Q: The target is a DUF4240 domain-containing protein from Marivirga lumbricoides: MEDLKERIFKVIEKQVEMKEFENWLYSNVQLSERMDEELILQLYIFNYNQQGVGYEFKTLFLSFFEEREFTDWKIITNLETLSEGCKEPETILADFCDLGYENYPYLTSIGYNKYELEDYAYFNRSREQMINEIQEEASRLLAEIKDWLRTHPGEDLSKFESRTKKIDMIPNNFPENVIKTESTSNKWWEFWK

The starting binder is a nanobody: DVQLVESGGGLVQPGGSLRLSCAASGRSIDNYNVGWFRQAPGKAREFVVAIGWYGDTEDAVSLEGRFTISRDNAKNTVYLQINSLRPEDTAVYYCASGRASLYGDLRSPDTYDYWGQGTLVTVSS

Folding the sequences together gives this model.
């Protein structure tokens, strides 16, 4: 079941192609024998050829999981992506800013790099230098989380506290007035872009 | 990219022991899941043992604890210790690695993105 959750999240985040997932699903005899479970049934009857298939897949299948499960998974996979030297980190950093404001304050510092990337000439650094710094910060944070998970297996990542103490020291050019507006739908999975 | 090279395979007597090595290059495997799989002639590849990216281990229950995994991050190497070798342990042994993940099944080959070429272990009958 955890392997299925992981694959669904990967499809939602476009780490696995929808067609690859469909082929994997149809070749999986063990899952095909469990169609009495609602999630499994919905995976097999889902229309993988419909318009807007990515949005429909995400909307339907995130409803089967706790918001925390998807959020925690995204934090890890995105930190790993940044630690590998992501050339276009802006979307990840923006998400980390939002999460840092909510329940994941240790993401605030790395997320704030988004604003420096938008105006790198003002900060007298090249974009490549900023990407390398983000990579190093992500690597350091991921290592802290790894060490924490060794002694807190299965715990929510919202309970992790970074020991670096850089989270609150952001330059005054960060717009703290960004207000988190509630979606009119209020479904947690529709919050994720 | 991660490149994996297994070594340490060979011919051994029943009841003996053997240690396989999986040397990684290209990137540190510190934050990677690493697993050992094996494939006997004419059979499907099967899970042997794995160590997760934050240190958790899993082994195949059918192997009765005879297979132990360890990691040496300083050498960027993972080891497989095989004890009480039996003729049915004859197989090509593969090292595999995959990115950190909260929910990946360490027993599933689909968790692993990079695979070594394999090293042959032959247990005389």
């Amino acid at each position: 079941m955890e392997d299925l959750k992981e694959r669904i999240f990967k499809v939602i985040e476009k780490q696995v192609e929808m067609k690859e997932f469909e082929n994997w699903l149809y070749s999986n005899v063990q899952l095909s024998e469990r169609m009495d479970e609602e999630l499994i049934l919905q995976l097999y009857i889902f229309n993988y050829n419909q318009q807007g298939v990515g949005y429909e897949f995400k909307t339907l299948f995130l409803s089967f999981f706790e918001e925390r499960e998807f959020t925690d998974w995204k934090i890890i996979t995105n930190l790993e992506t940044l630690s590998e030297g992501c050339k276009e980190p802006e979307t990840i950093l923006a998400d980390f800013c939002d999460l840092g404001y909510e329940n994941y304050p240790y993401l605030t510092s790395i997320g704030y790099n988004k604003y420096e990337l938008e105006d790198y000439a003002y900060f007298n650094r090249s974009r490549e230098q900023m990407i390398n710094e983000i990579q190093e910060e992500a690597s350091r944070l991921l290592a802290e989380i790894k060490d924490w998970l060794r002694t807190h297996p299965g715990e929510d990542l919202s309970k992790f506290e970074s020991r670096t103490k850089k989270i609150d020291m952001i330059p005054n050019n960060f717009p703290e007035n960004v207000i988190k507006t509630e979606s009119t739908s209020n479904k947690w999975w529709e919050f994720w872009k | 990219d991660v490149q994996l090279v297994e070594s340490g395979g060979g011919l051994v007597q029943p009841g003996g022991s053997l240690r396989l090595s999986c040397a990684a290059s290209g990137r540190s495997i510190d934050n990677y899941n690493v697993g050992w799989f094996r494939q006997a002639p004419g059979k499907a590849r099967e899970f042997v043992v794995a160590i997760g990216w934050y240190g958790d281990t899993e082994d195949a229950v059918s192997l009765e604890g005879r297979f132990t995994i360890s990691r040496d991050n300083a050498k960027n190497t993972v080891y497989l210790q095989i004890n009480s070798l039996r003729p049915e342990d004859t197989a090509v042994y593969y090292c595999a690695s995959g990115r950190a993940s909260l929910y990946g099944d360490l027993r599933s080959p689909d968790t692993y993105d990079y695979w070594g070429q394999g090293t042959l272990v032959t247990v005389s009958s």

Where do they meet?

A: On a helical surface of the target. Numbering each chain sequentially, the binder's CDR3 lies across an acidic region that includes target D3, E6, E80 and E84. CDR1 and CDR2 meet a stretch bearing target L142, K146, L149 and R150. All structures and binding effects here are computed predictions, with no laboratory measurement behind them. Each candidate is compared with its parent, the best design so far.

Q: What would you expect if R99I and D110R were applied to the binder?

A: Expect much weaker binding, with no reliable placement on the target. Binder R99 in CDR3 forms salt bridges with target E80 and E84 and hydrogen bonds with T77 and T81, which isoleucine's side chain cannot make. Binder D110 pairs with target R7, so reversing its charge may add repulsion.

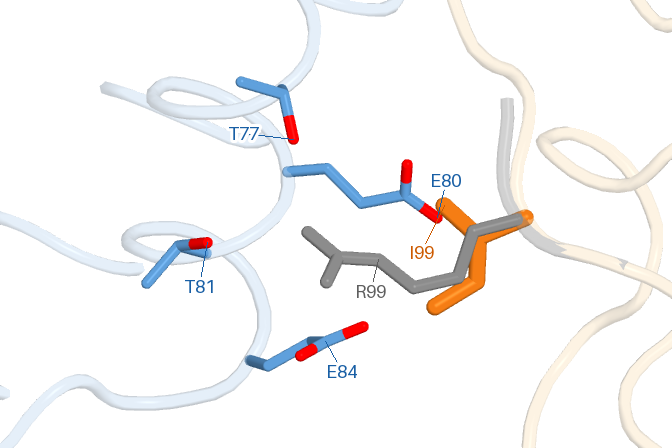
R99I beside target T77, E80, T81 and E84, with the old side chain gray, the new one orange and target residues blue. Dashes in these pictures mark polar contacts in a single prediction; the discussion ignores those that don't recur across predictions.

Q: True or false: D30W with W53D strengthens binding.

A: False; predicted binding gets far weaker, and the pose is uncertain. In the parent, D30 in CDR1 pairs with target K146, while W53 in CDR2 rests against target I76, L142, K146 and L149. Losing that salt bridge, or putting a charge on this largely nonpolar patch, could be responsible.

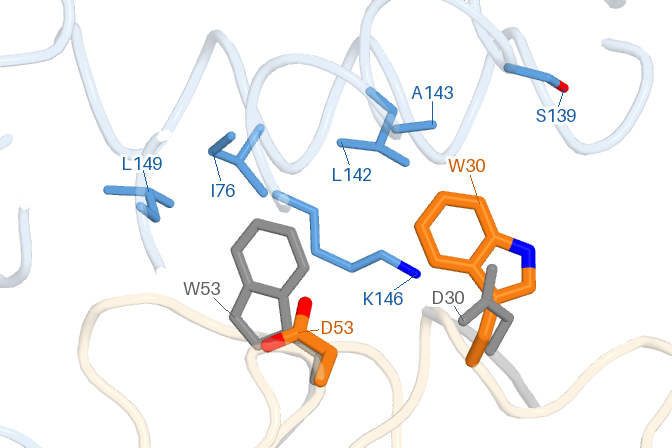
D30W and W53D with target I76, L142, K146 and L149.

Q: Is N31L with D110N likely to be harmful to binding?

A: No, it is predicted to be about neutral, and the parent stays. Binder L31 lies against target A143 and K146, hydrogen bonding to the latter through its backbone. Binder N110 trades the salt bridge to target R7 for a hydrogen bond and loses target W24, but escapes the like charge of target D3. Elsewhere, binder Y32 gains contacts while W53 loses some, so gains and losses may cancel.

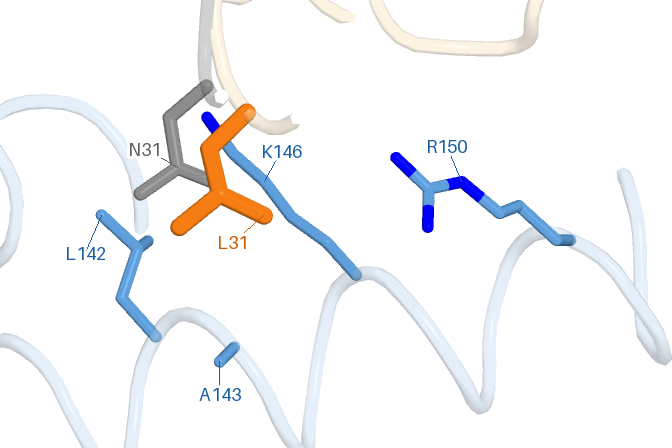
N31L with target L142, A143 and K146.

Q: Evaluate how R99F with Y103F affects this binder compared with the parent.

A: It is predicted to underperform badly, without a dependable pose. Phenylalanine cannot replace binder R99's salt bridges. Binder Y103 in CDR3 nestles among target E2, K5, F9, E69 and W73; F103 keeps the ring but lacks the hydroxyl that bonds to the target's E69 backbone. The two costs cannot be separated.

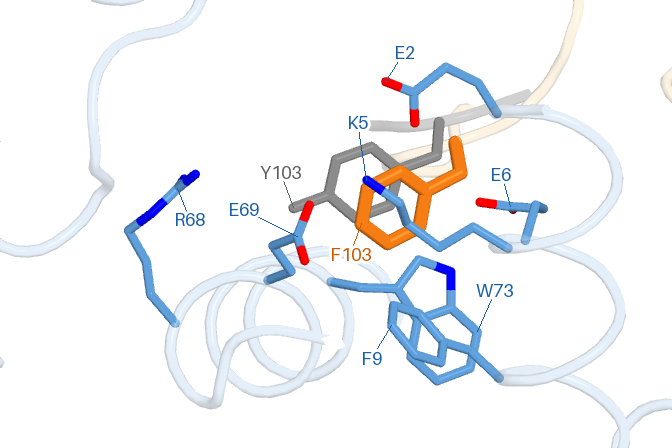
Y103F among target K5, F9, E69 and W73.

Q: Which better describes the L102V and Y103S candidate: stronger than the parent, or weaker?

A: Much weaker in the prediction, which finds no convincing complex. Binder L102 sits against target D72 and I76. Shortening it and removing the neighbouring Y103 ring plausibly leaves CDR3 too little bulk to fill this surface.

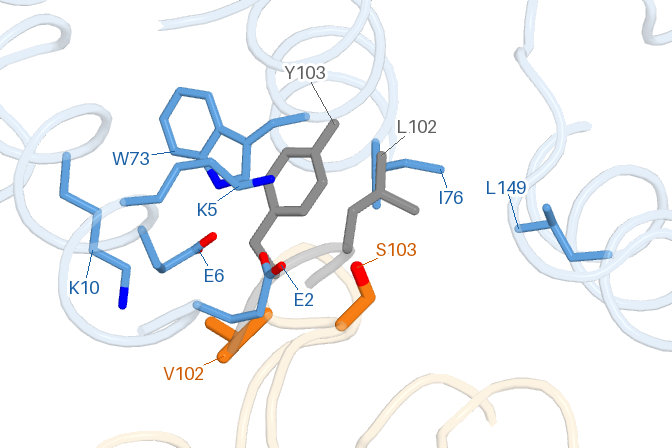
L102V and Y103S with target E6, W73 and I76.

Q: What would you expect from D105Y alone?

A: Expect far weaker binding, with the binder's position unresolved. Binder D105 in CDR3 only rests against target D3, so its contacts do not explain the drop. Tyrosine might crowd the site or alter the loop's shape.

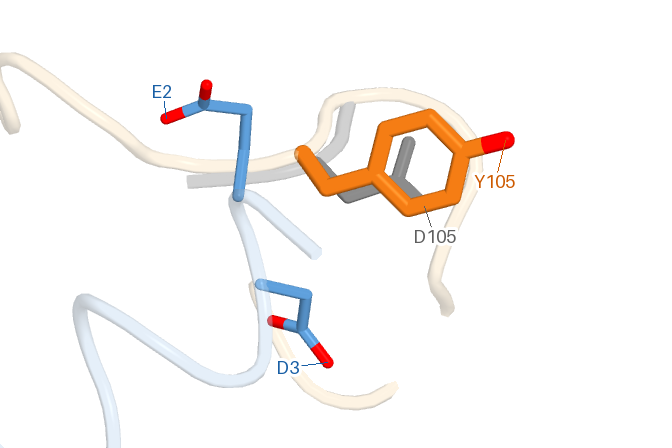
D105Y beside target E2 and D3.

Q: True or false: S101R with L102P strengthens binding.

A: False; modelled binding falls sharply, and no trustworthy pose emerges. The binder's small S101 hydrogen bonds to target E6, and arginine may not fit despite its complementary charge. Proline removes binder L102's leucine side chain and restricts the backbone, possibly distorting CDR3.

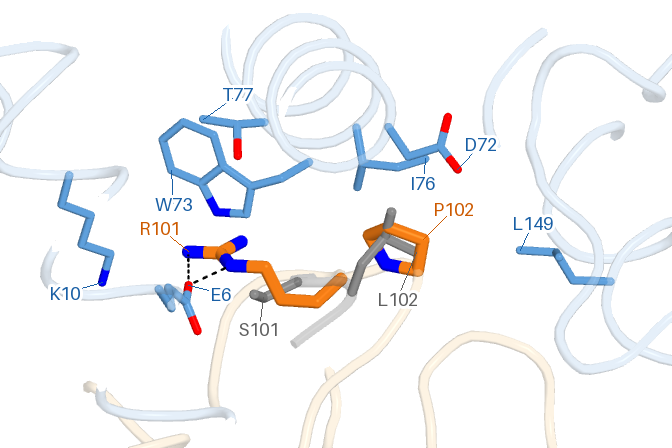
S101R and L102P with target E6, D72, W73 and I76.

Q: Is G55D with D56N likely to be harmful?

A: No, it is predicted to be beneficial, and this candidate becomes the parent. Neither CDR2 position has a steady target contact beforehand. Now binder D55 forms a salt bridge with target R150, while N56 still has no lasting partner. The new charge pair is the likeliest reason, although the mutations are not tested apart. Binder D30's salt bridge to target K146 drops out.

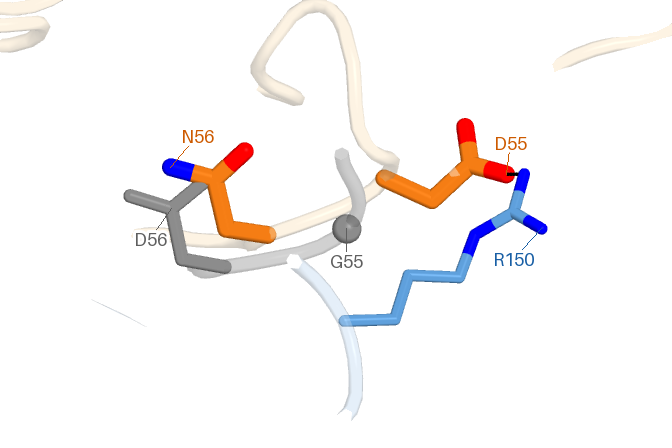
G55D and D56N with target R150.

Q: Evaluate S101K with G104K against that parent.

A: It is expected to fall far short, and its placement is unreliable. Binder S101 bonds to target E6, and G104 only grazes target D3 and E6. Lysines look suited to those acids, but these CDR3 positions may lack room, or the loop may need glycine's flexibility.

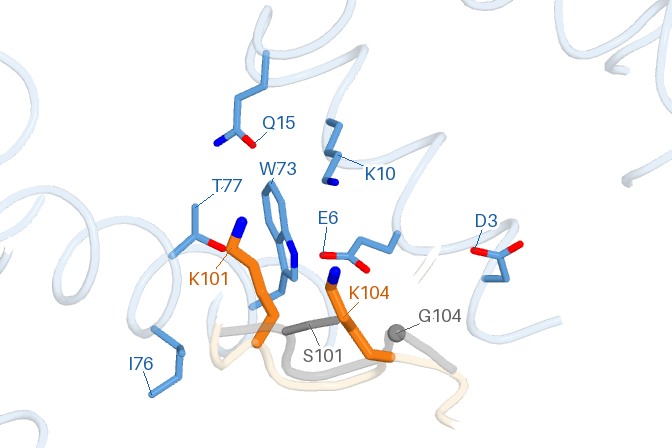
S101K and G104K with target D3, E6 and K10.

Q: Is the R99K and A100N candidate a stronger binder than the parent, or a weaker one?

A: A far weaker one, as modelled. Binder K99 keeps the salt bridge to target E84 but loses arginine's links to T77, E80 and T81. Binder N100 retains the backbone hydrogen bond to target E80 and adds packing there. This suggests that charge alone cannot replace arginine's branched hydrogen bonding group, though A100N may share the blame.

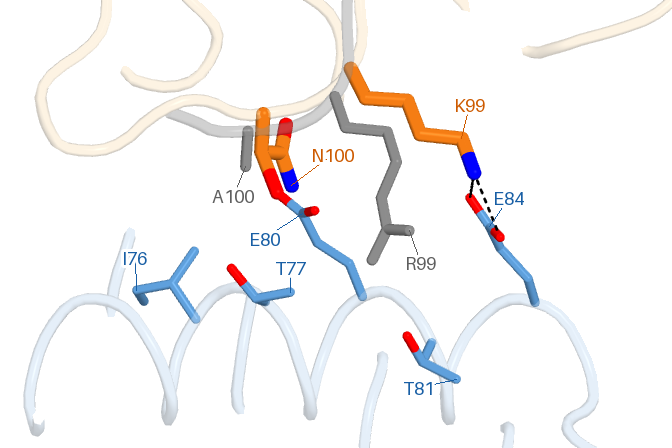
R99K and A100N with target T77, E80, T81 and E84.

Q: What would you expect from R99Y with Y103D?

A: Expect a large loss of binding, with no well-defined complex. Tyrosine removes binder R99's positive charge from the target's glutamates. Aspartate replaces binder Y103's ring with a negative charge where target E2 and E69 could repel it.

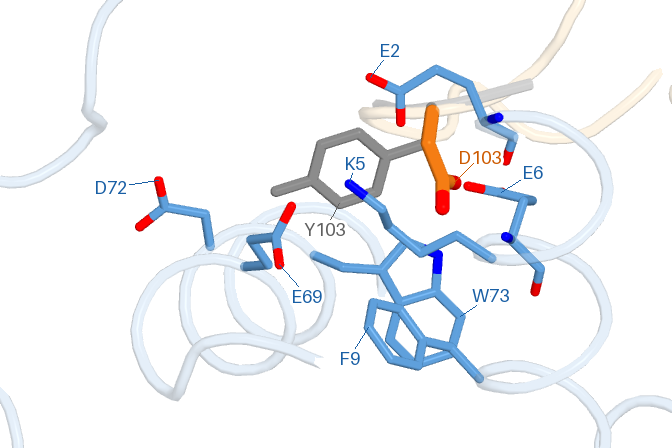
Y103D among target E2, F9, E69 and W73.

Q: True or false: N31F strengthens binding.

A: True, predicted binding improves, and the mutation is carried forward. In the current parent, N31 in CDR1 touches target L142; F31 spreads across L142, A143 and K146. The ring probably covers this nonpolar patch, including lysine's hydrocarbon stem, more fully. The earlier leucine here brings no net gain, but it is smaller and comes paired with D110N.

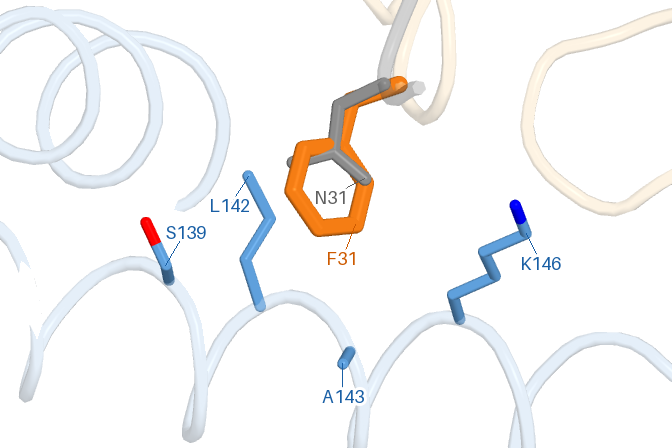
N31F with target S139, L142, A143 and K146.

Q: Is W53D with Y54Q likely to be harmful?

A: Yes, it is predicted to be very harmful, leaving the pose in doubt. Binder W53 covers target I76, L142, K146 and L149, while Y54 lies along target K146, L149 and R150. Smaller polar side chains presumably give up that packing. Both candidates containing W53D fare poorly, though neither isolates it.

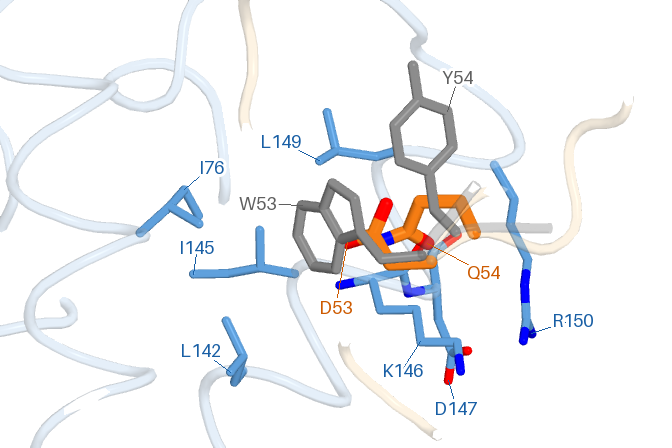
W53D and Y54Q with target I76, L142, K146, L149 and R150.

Q: Evaluate how Y54W with R99L compares with the parent.

A: Its computed binding is far worse. Binder W54 keeps tyrosine's contacts with target K146, L149 and R150. Binder L99 still touches target E80 but loses all of arginine's salt bridges and hydrogen bonds, making it the likelier cause. A salt bridge gained between binder D110 and target R7 does not compensate.

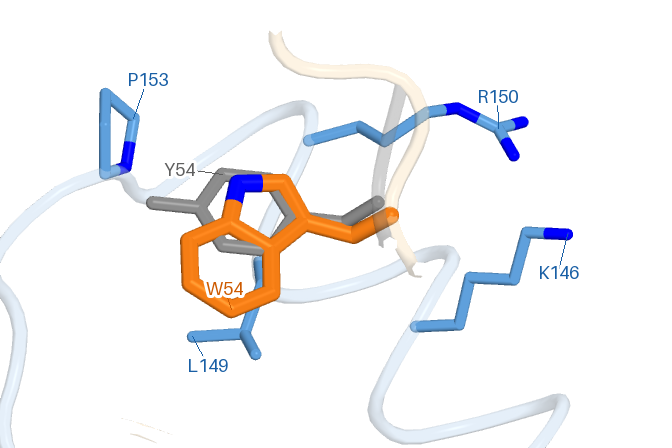
Y54W beside target K146, L149 and R150.

Q: Which better describes D30E with Y32H: stronger than the parent, or weaker?

A: Stronger, by prediction, and both CDR1 mutations are kept. Binder E30 retains the backbone hydrogen bond to target K146 but lacks the salt bridge, which D30 has regained in this parent. Binder H32 only brushes target E80 and E84, losing tyrosine's hydrogen bond to E84. Binder Y54 also loses contact with target R150. These changes do not explain the improvement.

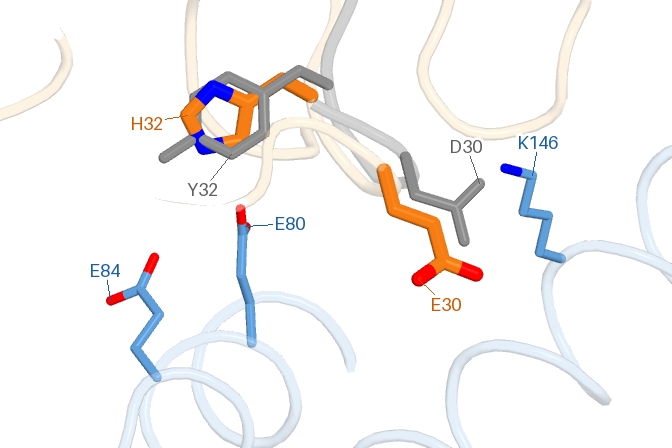
D30E and Y32H with target E80, E84 and K146.

Q: Which design is best overall?

A: The one carrying D30E, N31F, Y32H, G55D and D56N, predicted to bind far better than the start, with a confidently modelled interface: DVQLVESGGGLVQPGGSLRLSCAASGRSIEFHNVGWFRQAPGKAREFVVAIGWYDNTEDAVSLEGRFTISRDNAKNTVYLQINSLRPEDTAVYYCASGRASLYGDLRSPDTYDYWGQGTLVTVSS

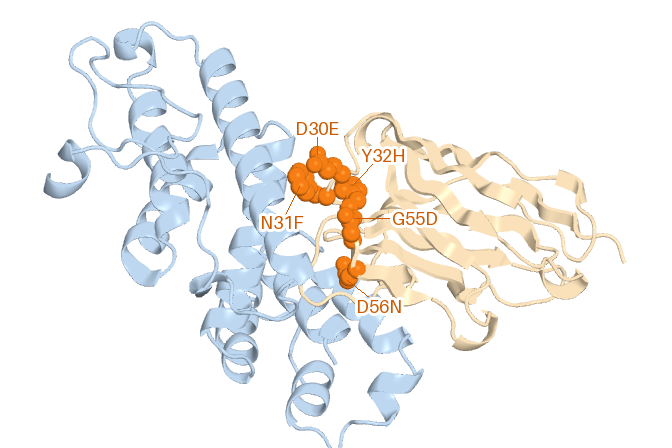
The whole final complex, with the target pale blue, the binder pale orange and side chains that differ from the start as orange spheres.

Q: What does this target want from a binder?

A: The predictions favor aromatic side chains at binder positions 31, 53 and 54, covering the target surface around L142, K146 and L149, and an acid at binder 55 facing target R150. Of the gains, only N31F is isolated; E30 and H32 are favored together, for unclear reasons.

In CDR3 they favor keeping arginine at 99 for target T77, E80, T81 and E84, leucine at 102 near target D72, and tyrosine at 103 against target F9 and W73. Small residues at binder 101 and 104 and aspartate at 105 also appear worth retaining, though most of this evidence comes from paired mutations. They argue against replacing binder R99, even with lysine, swapping the interface rings at 53, 54 and 103 for small polar groups, or adding long basic side chains to CDR3 merely because the target nearby is acidic.